Edits to a minibinder against poly(3-hydroxybutyrate) depolymerase

The target was poly(3-hydroxybutyrate) depolymerase from Azospirillaceae.

Target sequence: MPGLTAFGSPLPPRPTTAPFTEDVLVDGCFDRLLRLTAARPAPDRLQGPVLVVAPLSGIRPGLLFDMLASLAPLCDLHVLEWRDAGEVPAVCGGFGLSNCVARIMETVQDLGDGAHLLSLCQSALPALAATALLATSRTLPQPRSLTLIGGKIDPHANPTKGDRFAMDHSLAWFRDHAIDVVAPWRVGAGRPVYSEAAQKRVLMSYMGRHLMDGADIVAKALHDDGLDPIGHPFLPGVSALMDVPAEIFMDTIASVYHANALPRGDMAWFGLPVRPEAIRNTAILTIEGAMDDIASPGQSRVVHDLCPDIPADGHDHHLIPDTGHFSLFHGLPWRTEVLPRVERFLRLHG

Starting binder sequence: MKEKKTVEVPDFDDPDRSSKQEFDSDEVNDEEFEKVHEYLEDLQKKMSREYKAMKGEGEPLSNEELDKLYELFLKFMAIVRKAALKRLKRKKQ

Backbone model:
Amino acid sequence: MPGLTAFGSPLPPRPTTAPFTEDVLVDGCFDRLLRLTAARPAPDRLQGPVLVVAPLSGIRPGLLFDMLASLAPLCDLHVLEWRDAGEVPAVCGGFGLSNCVARIMETVQDLGDGAHLLSLCQSALPALAATALLATSRTLPQPRSLTLIGGKIDPHANPTKGDRFAMDHSLAWFRDHAIDVVAPWRVGAGRPVYSEAAQKRVLMSYMGRHLMDGADIVAKALHDDGLDPIGHPFLPGVSALMDVPAEIFMDTIASVYHANALPRGDMAWFGLPVRPEAIRNTAILTIEGAMDDIASPGQSRVVHDLCPDIPADGHDHHLIPDTGHFSLFHGLPWRTEVLPRVERFLRLHG
Amino acid sequence: MKEKKTVEVPDFDDPDRSSKQEFDSDEVNDEEFEKVHEYLEDLQKKMSREYKAMKGEGEPLSNEELDKLYELFLKFMAIVRKAALKRLKRKKQ
Repeated sequence: MPGLTAFGSPLPPRPTTAPFTEDVLVDGCFDRLLRLTAARPAPDRLQGPVLVVAPLSGIRPGLLFDMLASLAPLCDLHVLEWRDAGEVPAVCGGFGLSNCVARIMETVQDLGDGAHLLSLCQSALPALAATALLATSRTLPQPRSLTLIGGKIDPHANPTKGDRFAMDHSLAWFRDHAIDVVAPWRVGAGRPVYSEAAQKRVLMSYMGRHLMDGADIVAKALHDDGLDPIGHPFLPGVSALMDVPAEIFMDTIASVYHANALPRGDMAWFGLPVRPEAIRNTAILTIEGAMDDIASPGQSRVVHDLCPDIPADGHDHHLIPDTGHFSLFHGLPWRTEVLPRVERFLRLHG
Repeated sequence: MKEKKTVEVPDFDDPDRSSKQEFDSDEVNDEEFEKVHEYLEDLQKKMSREYKAMKGEGEPLSNEELDKLYELFLKFMAIVRKAALKRLKRKKQ
């Protein structure tokens, strides 16, 4: 079987140059702000900065490489990346959902007027909350647009099996079974985390649910991993894990899954109400995969009802057929179906 | 093209339950299927141990044991991806 990757795909030619370079603009305790400069910029680049808010899901940022390589030629690209919590010293304190929202708000301030936000999966909700708080402030820069790709805003809309699992188990259950303490030899020794070990179990359970449904797992792979034999390997990317701060994991269970706080109007940011209805100057695009079983159809689309004061031409939504969660930002469905729609929206509102 | 191979797959959340997964022999050859069978049997045994440990019965997997199980899981998924590529190529023809 010469010429195959570990995942059975033909080996691509080895690239000799990087598609972009990285500059660290902010190096914080839990995150870095990166600016990405394309080796070959497009001739008609978008105006204004574009910020990708990485999900704080436990999957390392390397899974985003294909997305970032596609975007860097098109715009002044920035990435808010989260650190492996196991490498964050205890003196840095905790990192909850309100801290994540704060970092997004601060990053929008650093980028200034005209910024576009792209959010993915878990990062969609804190990006929406950040946008709402900026809109409420009236004095701070607001994003020109916000894109939610496979975003989980309302898990009670068309709940997945994973959503029901989170809803059906107590906070104590998650604390007991998903939270570990960082080992003494690591920089983050003593920090409570949603551990790599727990995440490995979750990924196996995710695929097991499809096997238990009698689903054609080969068809699922066609929908999920972007099957690009020339592109970047999916399985090494999705399987590269890091520790997640226990606080944001537990906050997410409590606020997003149990309380359904943001769609109900009950979310607070350090005690201040979060009001999506205050958004009026940020255009919103939602992109969903028809076969997405992590952030199912409808779960991000609800944002358009939560933000009624955005003008009609500032709302857009696409349901991408035959497309799972990861293919929305990785591989052929990303490049052929998602990227063109995102680029069009950014240009329309840029 | 008509031959199907069947394996029992455990429920990750309750390994006392299982279902059947079928593979087309044109997409998964005999050697690959034997590996799939081995991976899923070991997966079920280790998941049963973890499940009982969560109920207070017995010892959970060590991190080393979990890492090895995860590696086997990824090898199983690599066979699935290769099958998907074979299916894609047939549809293009």

All structures and binding effects described here were predicted by computation, not measured.

Design 1. The starting binder received the edits Leu66 to Ile and Arg81 to Ser, both in helix 2. Leu66 had touched target Ala197 and Arg201; Arg81 had touched target Leu227 and formed a salt bridge with Asp225. With these edits in place, predicted binding was stronger, and this design became the template for further edits. Ile66 kept both partners, whereas Ser81 only grazed target Leu227 and Leu235. The salt bridge thus appeared dispensable, although neither edit could be credited alone.

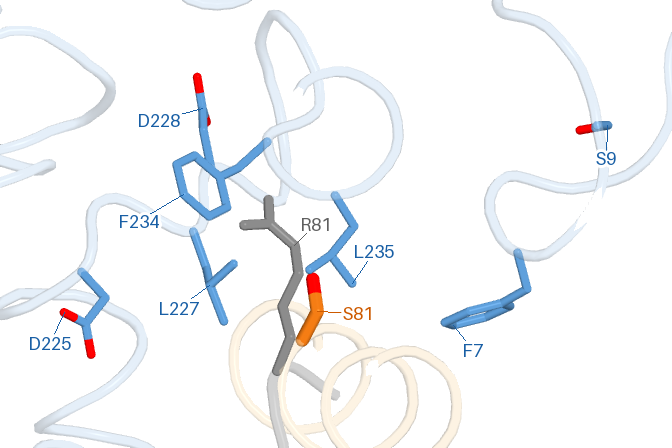
Arg81 to Ser near target Asp225, Leu227 and Leu235, with the old side chain gray, the new one orange and target residues blue. Throughout, dashed lines are the polar contacts of just the one model drawn; some don't hold up in repeat predictions, and the text doesn't count them.

Design 2. The edits were Gln21 to Met in strand 2, Leu61 to Phe in a loop and Leu74 to Ile in helix 2. The old residues had contacted target Ile217, Arg201 (through the binder backbone) and Ser239, respectively. Here the edits lowered predicted binding, and the template was kept. All these contacts persisted, and Ile74 also reached target Leu235. The cause may have lain elsewhere, as binder Phe12 left target Met204 and binder Tyr70 lost a hydrogen bond.

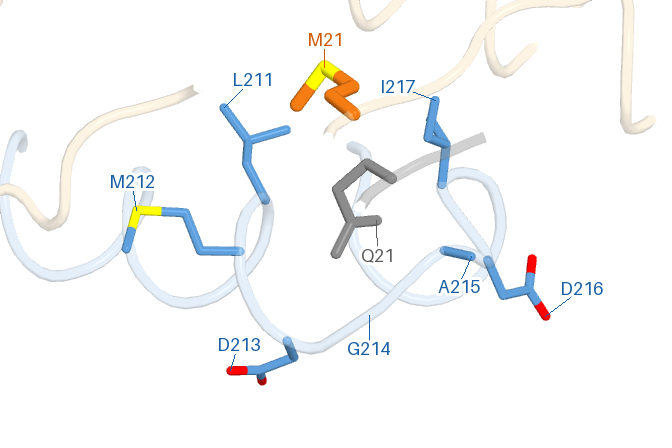
Gln21 to Met beside target residues Leu211 through Ile217.

Design 3. Glu27 to Leu, in a loop, accompanied Ile66 to Gln. Glu27 had brushed target Val218, and Ile66 had rested against target Ala197 and Arg201. The expected effect on affinity was strongly detrimental, and both edits were dropped. Leu27 made no stable contact, and Gln66 retained only Arg201. A polar amide may have suited this packing site less well than a branched hydrocarbon.

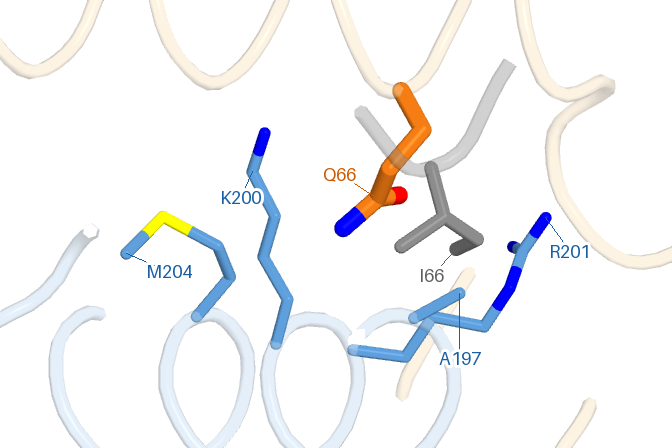
Ile66 to Gln near target Ala197, Lys200, Arg201 and Met204.

Design 4. The edits were Phe12 to Leu in a loop and Arg87 to Pro in helix 2. Phe12 had touched target Met204 and Gly208; Arg87 had paired with target Asp216 and lain against Val218. Predicted affinity after these edits was reduced, so the template stood. Neither new residue held a contact, and the binder shifted position. Proline removed a salt bridge and tends to disrupt helices, either of which could have contributed.

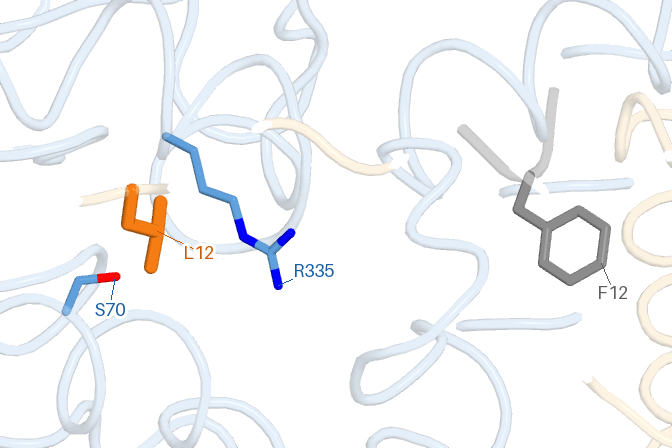
Phe12 to Leu, with the old binder superimposed on the new pose and target Ser70 and Arg335 drawn.

Design 5. Ser19 to Leu in strand 2 was combined with Leu85 to Ile in helix 2. Ser19 had grazed target Met212, and Leu85 had touched target Pro229. Modelled in complex with the target, this variant was seemingly a stronger binder and became the template. Neither new side chain made a lasting contact, so the benefit may have been indirect: binder Phe12, Gln21 and Met47 newly met target Arg209, Ala215 and Met204, respectively.

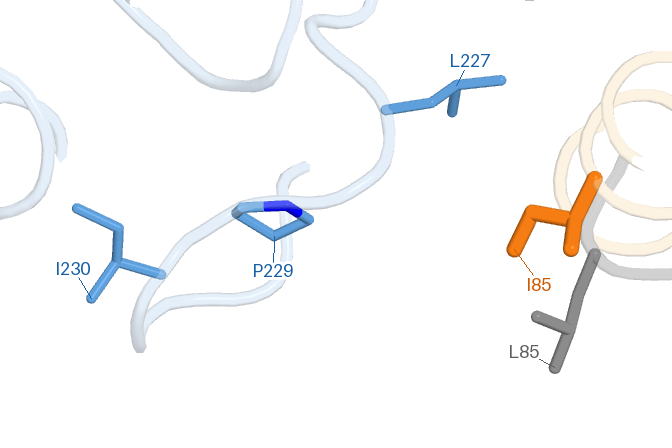
Leu85 to Ile near target Leu227, Pro229 and Ile230.

Design 6. Phe12 to Pro accompanied the helix 1 edits Tyr51 to Arg and Met54 to Glu. Phe12 had touched target Arg209, Tyr51 target Ser205 and Arg209, and Met54 target Phe165 and Ser205. With these edits in place, computed binding was weaker than for the template, which was retained. Pro12 met target Met212, Glu54 had no steady partner, and Arg51 lay near target Arg209. Repulsion between the arginines and lost methionine packing were plausible causes.

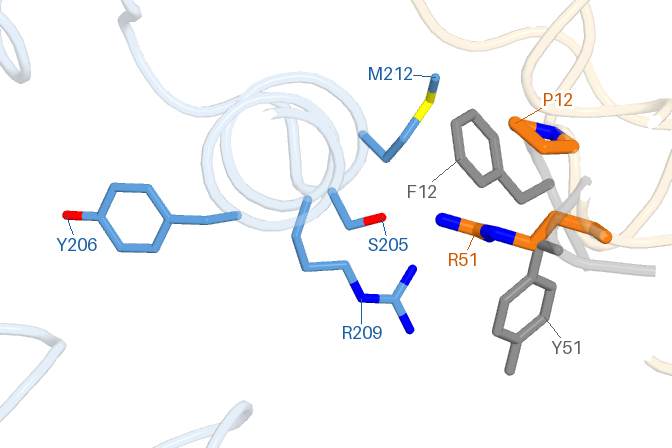
Tyr51 to Arg and Phe12 to Pro with target Ser205, Tyr206, Arg209 and Met212.

Design 7. The edits were Gln44 to Met and Lys46 to Phe, at helix 1 positions that had lacked stable target contacts. Here the pair lowered predicted binding and was not carried forward. Met44 reached target Met212, while Phe46 found no partner. Binder Gln21 and Glu22 lost hydrogen bonds to the backbone of target Gly214 and Ala215, respectively, which perhaps outweighed a new bond from Gln21 to Ala215.

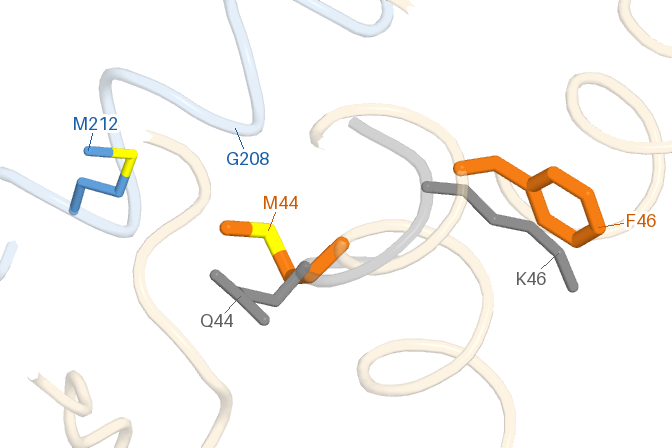
Gln44 to Met and Lys46 to Phe with target Gly208 and Met212.

Design 8. Pro15 to Gly in a loop was paired with Arg49 to Lys in helix 1; neither old residue had consistently touched the target. The expected effect on affinity was detrimental, leaving the template unchanged. The new residues were equally unengaged, so their contacts offered no explanation. Glycine may have loosened the loop, since nearby Phe12 and Asp13 both lost hold of target Arg209.

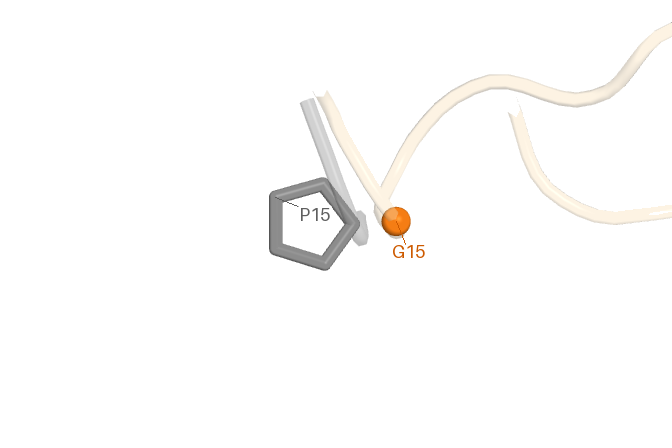
Pro15 to Gly, with the old binder superimposed on the new pose and no target residue near enough to draw.

Design 9. Gln21 to Met was combined with Tyr70 to Phe in helix 2. Gln21 had hydrogen-bonded to the backbone of target Gly214 and Ile217, and Tyr70 had lain against target Lys200 and Met204. Predicted affinity after these edits was reduced, and they were discarded. Phe70 kept its partners and added target Leu203 and Ser239, whereas Met21 only skimmed target Leu211 and Ile217. Loss of the glutamine amide and its hydrogen bonds seemed the likelier cause.

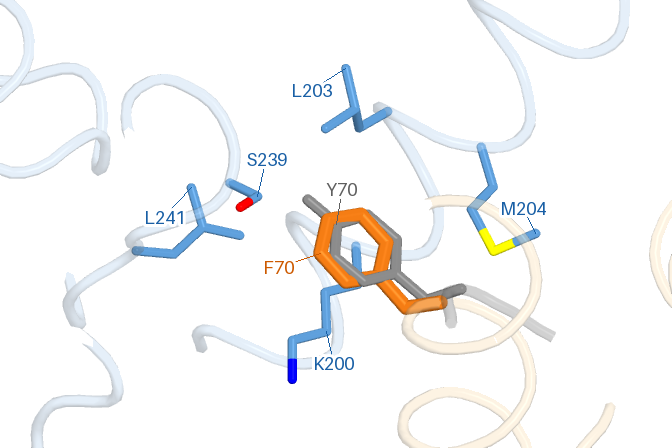
Tyr70 to Phe among target Lys200, Leu203, Met204 and Ser239.

Design 10. The edits were Phe12 to Gln and, in helix 1, Glu50 to Ala. Phe12 had touched target Arg209, and Glu50 had formed a salt bridge with target Arg201. The modelled variant was seemingly a much weaker binder than the template, which remained in use. Neither replacement engaged the target, and binder Asp13 lost its salt bridge to Arg209. Losing acidic partners for both target arginines probably contributed.

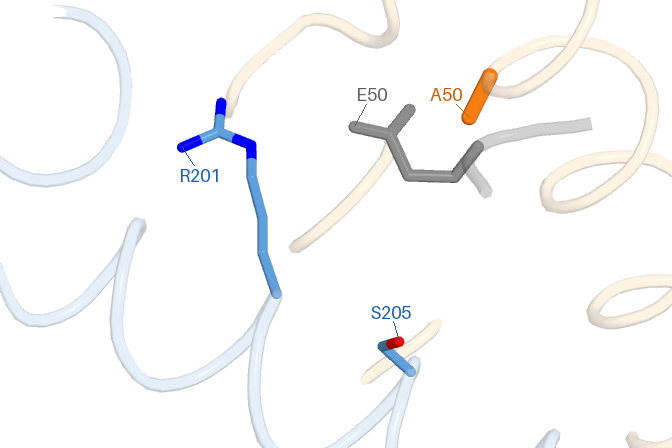
Glu50 to Ala near target Arg201 and Ser205.

Design 11. Gln21 to Asn accompanied the reversion Ile66 to Leu. Gln21 had bonded to the target backbone at Gly214 and Ile217, and Ile66 had touched target Lys200 and Arg201. With these edits in place, predicted binding was far weaker, and the template was kept. Leu66 retained both partners and added target Ala197, but Asn21 made only glancing contacts. Its amide, on a side chain one methylene shorter, probably could not reach the same backbone groups.

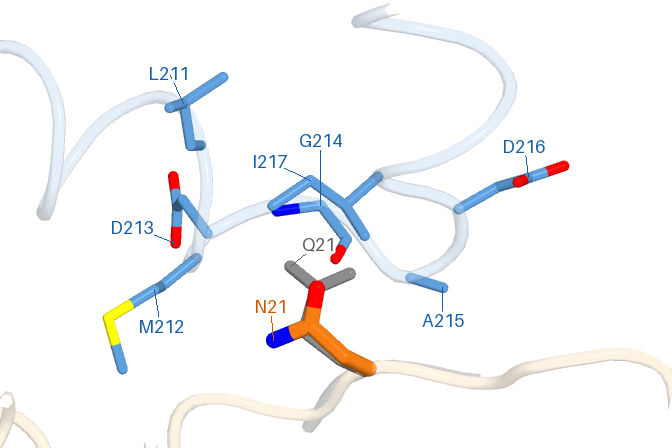
Gln21 to Asn beside target residues Leu211 through Ile217.

Design 12. The edits were Lys2 to Ala near the N terminus, Lys46 to Phe in helix 1 and Ala78 to Glu in helix 2. None of the old residues had held a target contact. Here the edits raised predicted binding, giving a new template. The binder shifted, with Phe46 lying against target Arg201, Met204 and Ser205, and Glu78 against target Leu235. The aromatic packing plausibly helped, but Phe46 had made no stable contact in design 7, so any benefit apparently depended on the accompanying edits or the pose.

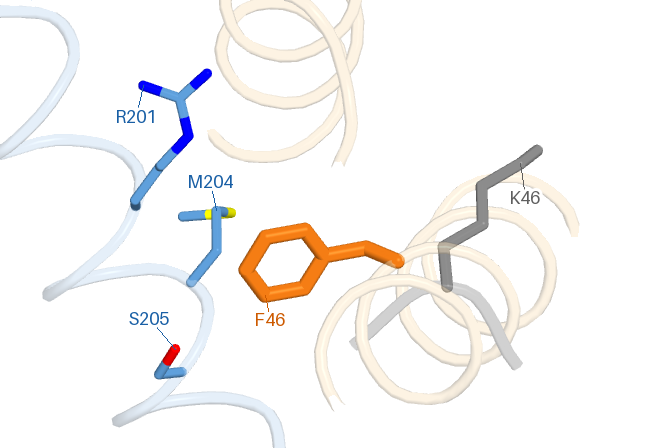
Lys46 to Phe near target Arg201, Met204 and Ser205.

Design 13. Helix 2 received Tyr70 to Ile, Leu74 to Phe and Ile85 to Lys. Tyr70 had touched target Lys200, Leu203 and Met204, Leu74 target Leu235 and Ser239, and Ile85 target Leu227. The expected effect on affinity was strongly detrimental, and the template stood. In a shifted pose, Ile70 exchanged target Leu203 for Phe7, Phe74 exchanged target Ser239 for Pro236, and Lys85 left target Leu227. Altered shapes and a new charge probably spoiled the fit of this largely nonpolar face.

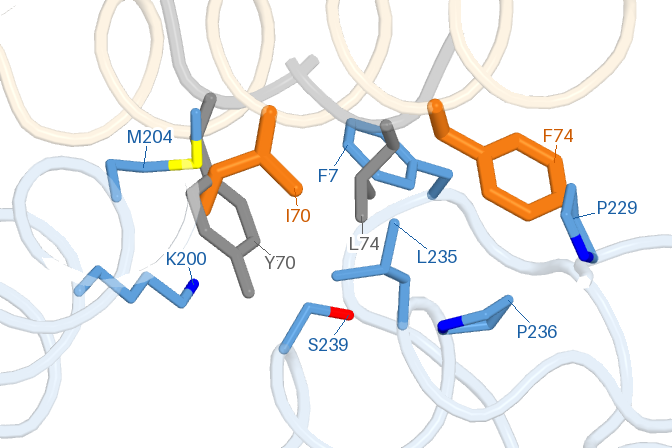
Tyr70 to Ile and Leu74 to Phe with target Phe7, Lys200, Met204, Leu235 and Pro236.

Design 14. Helix 2 received Phe73 to Met, Glu78 to Ile and Arg87 to Met. Phe73 had nestled against target Leu203, Met204 and Met207, Glu78 had touched target Leu235, and Arg87 had paired with target Asp216. Predicted affinity after these edits was greatly reduced, and they were not adopted. The binder could not be placed reliably, so no new contacts could be assigned. Loss of the aromatic ring, the salt bridge or both may have been responsible.

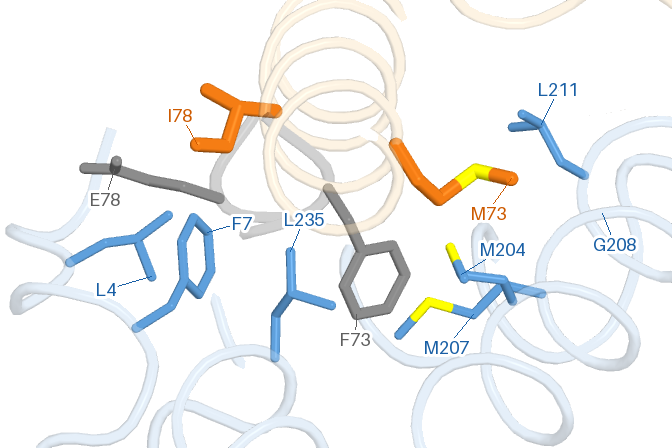
Phe73 to Met and Glu78 to Ile with target Met204, Met207, Leu211 and Leu235.

Design 12 was the best overall and was predicted to bind far better than the starting binder. It carried Lys2 to Ala, Ser19 to Leu, Lys46 to Phe, Leu66 to Ile, Ala78 to Glu, Arg81 to Ser and Leu85 to Ile.

Final binder sequence: MAEKKTVEVPDFDDPDRSLKQEFDSDEVNDEEFEKVHEYLEDLQKFMSREYKAMKGEGEPLSNEEIDKLYELFLKFMEIVSKAAIKRLKRKKQ

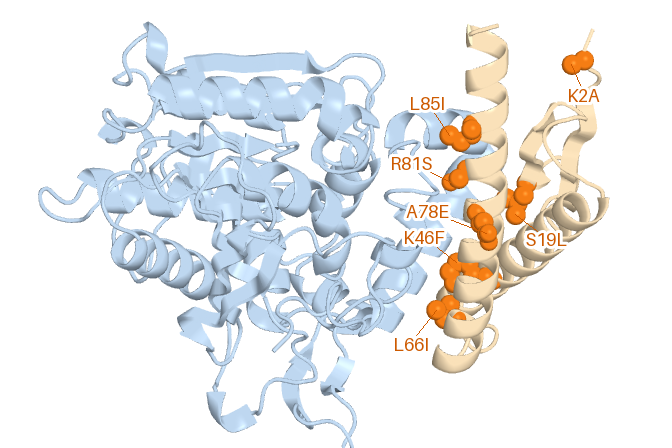
The final complex, with the target pale blue, the binder pale orange and side chains differing from the start as orange spheres.

The predictions favored a largely nonpolar helix 2 face, although edits were never tested singly. Aromatic Tyr70 and Phe73 covered target Leu203 and Met204, with Phe46 from helix 1 also reaching Met204. Branched Ile66 lay against target Lys200 and Arg201, while binder Leu74, Met77, Val80 and Ile85 together covered target Ile217, Val218, Leu227 and Leu235. Favored polar contacts included salt bridges from binder Asp67 to target Lys200 and from binder Arg87 to target Asp216, and a glutamine at binder position 21, long enough to bond to the target backbone. Small Ser81 sufficed for a hydrogen bond to target Asp225.

The predictions disfavored designs that replaced binder Gln21, Tyr70, Phe73 or Arg87, or, in the earlier pose, Phe12 or Glu50. They also disfavored those with polar side chains at binder positions 66 or 85, proline in helix 2, or a positive charge beside target Arg209.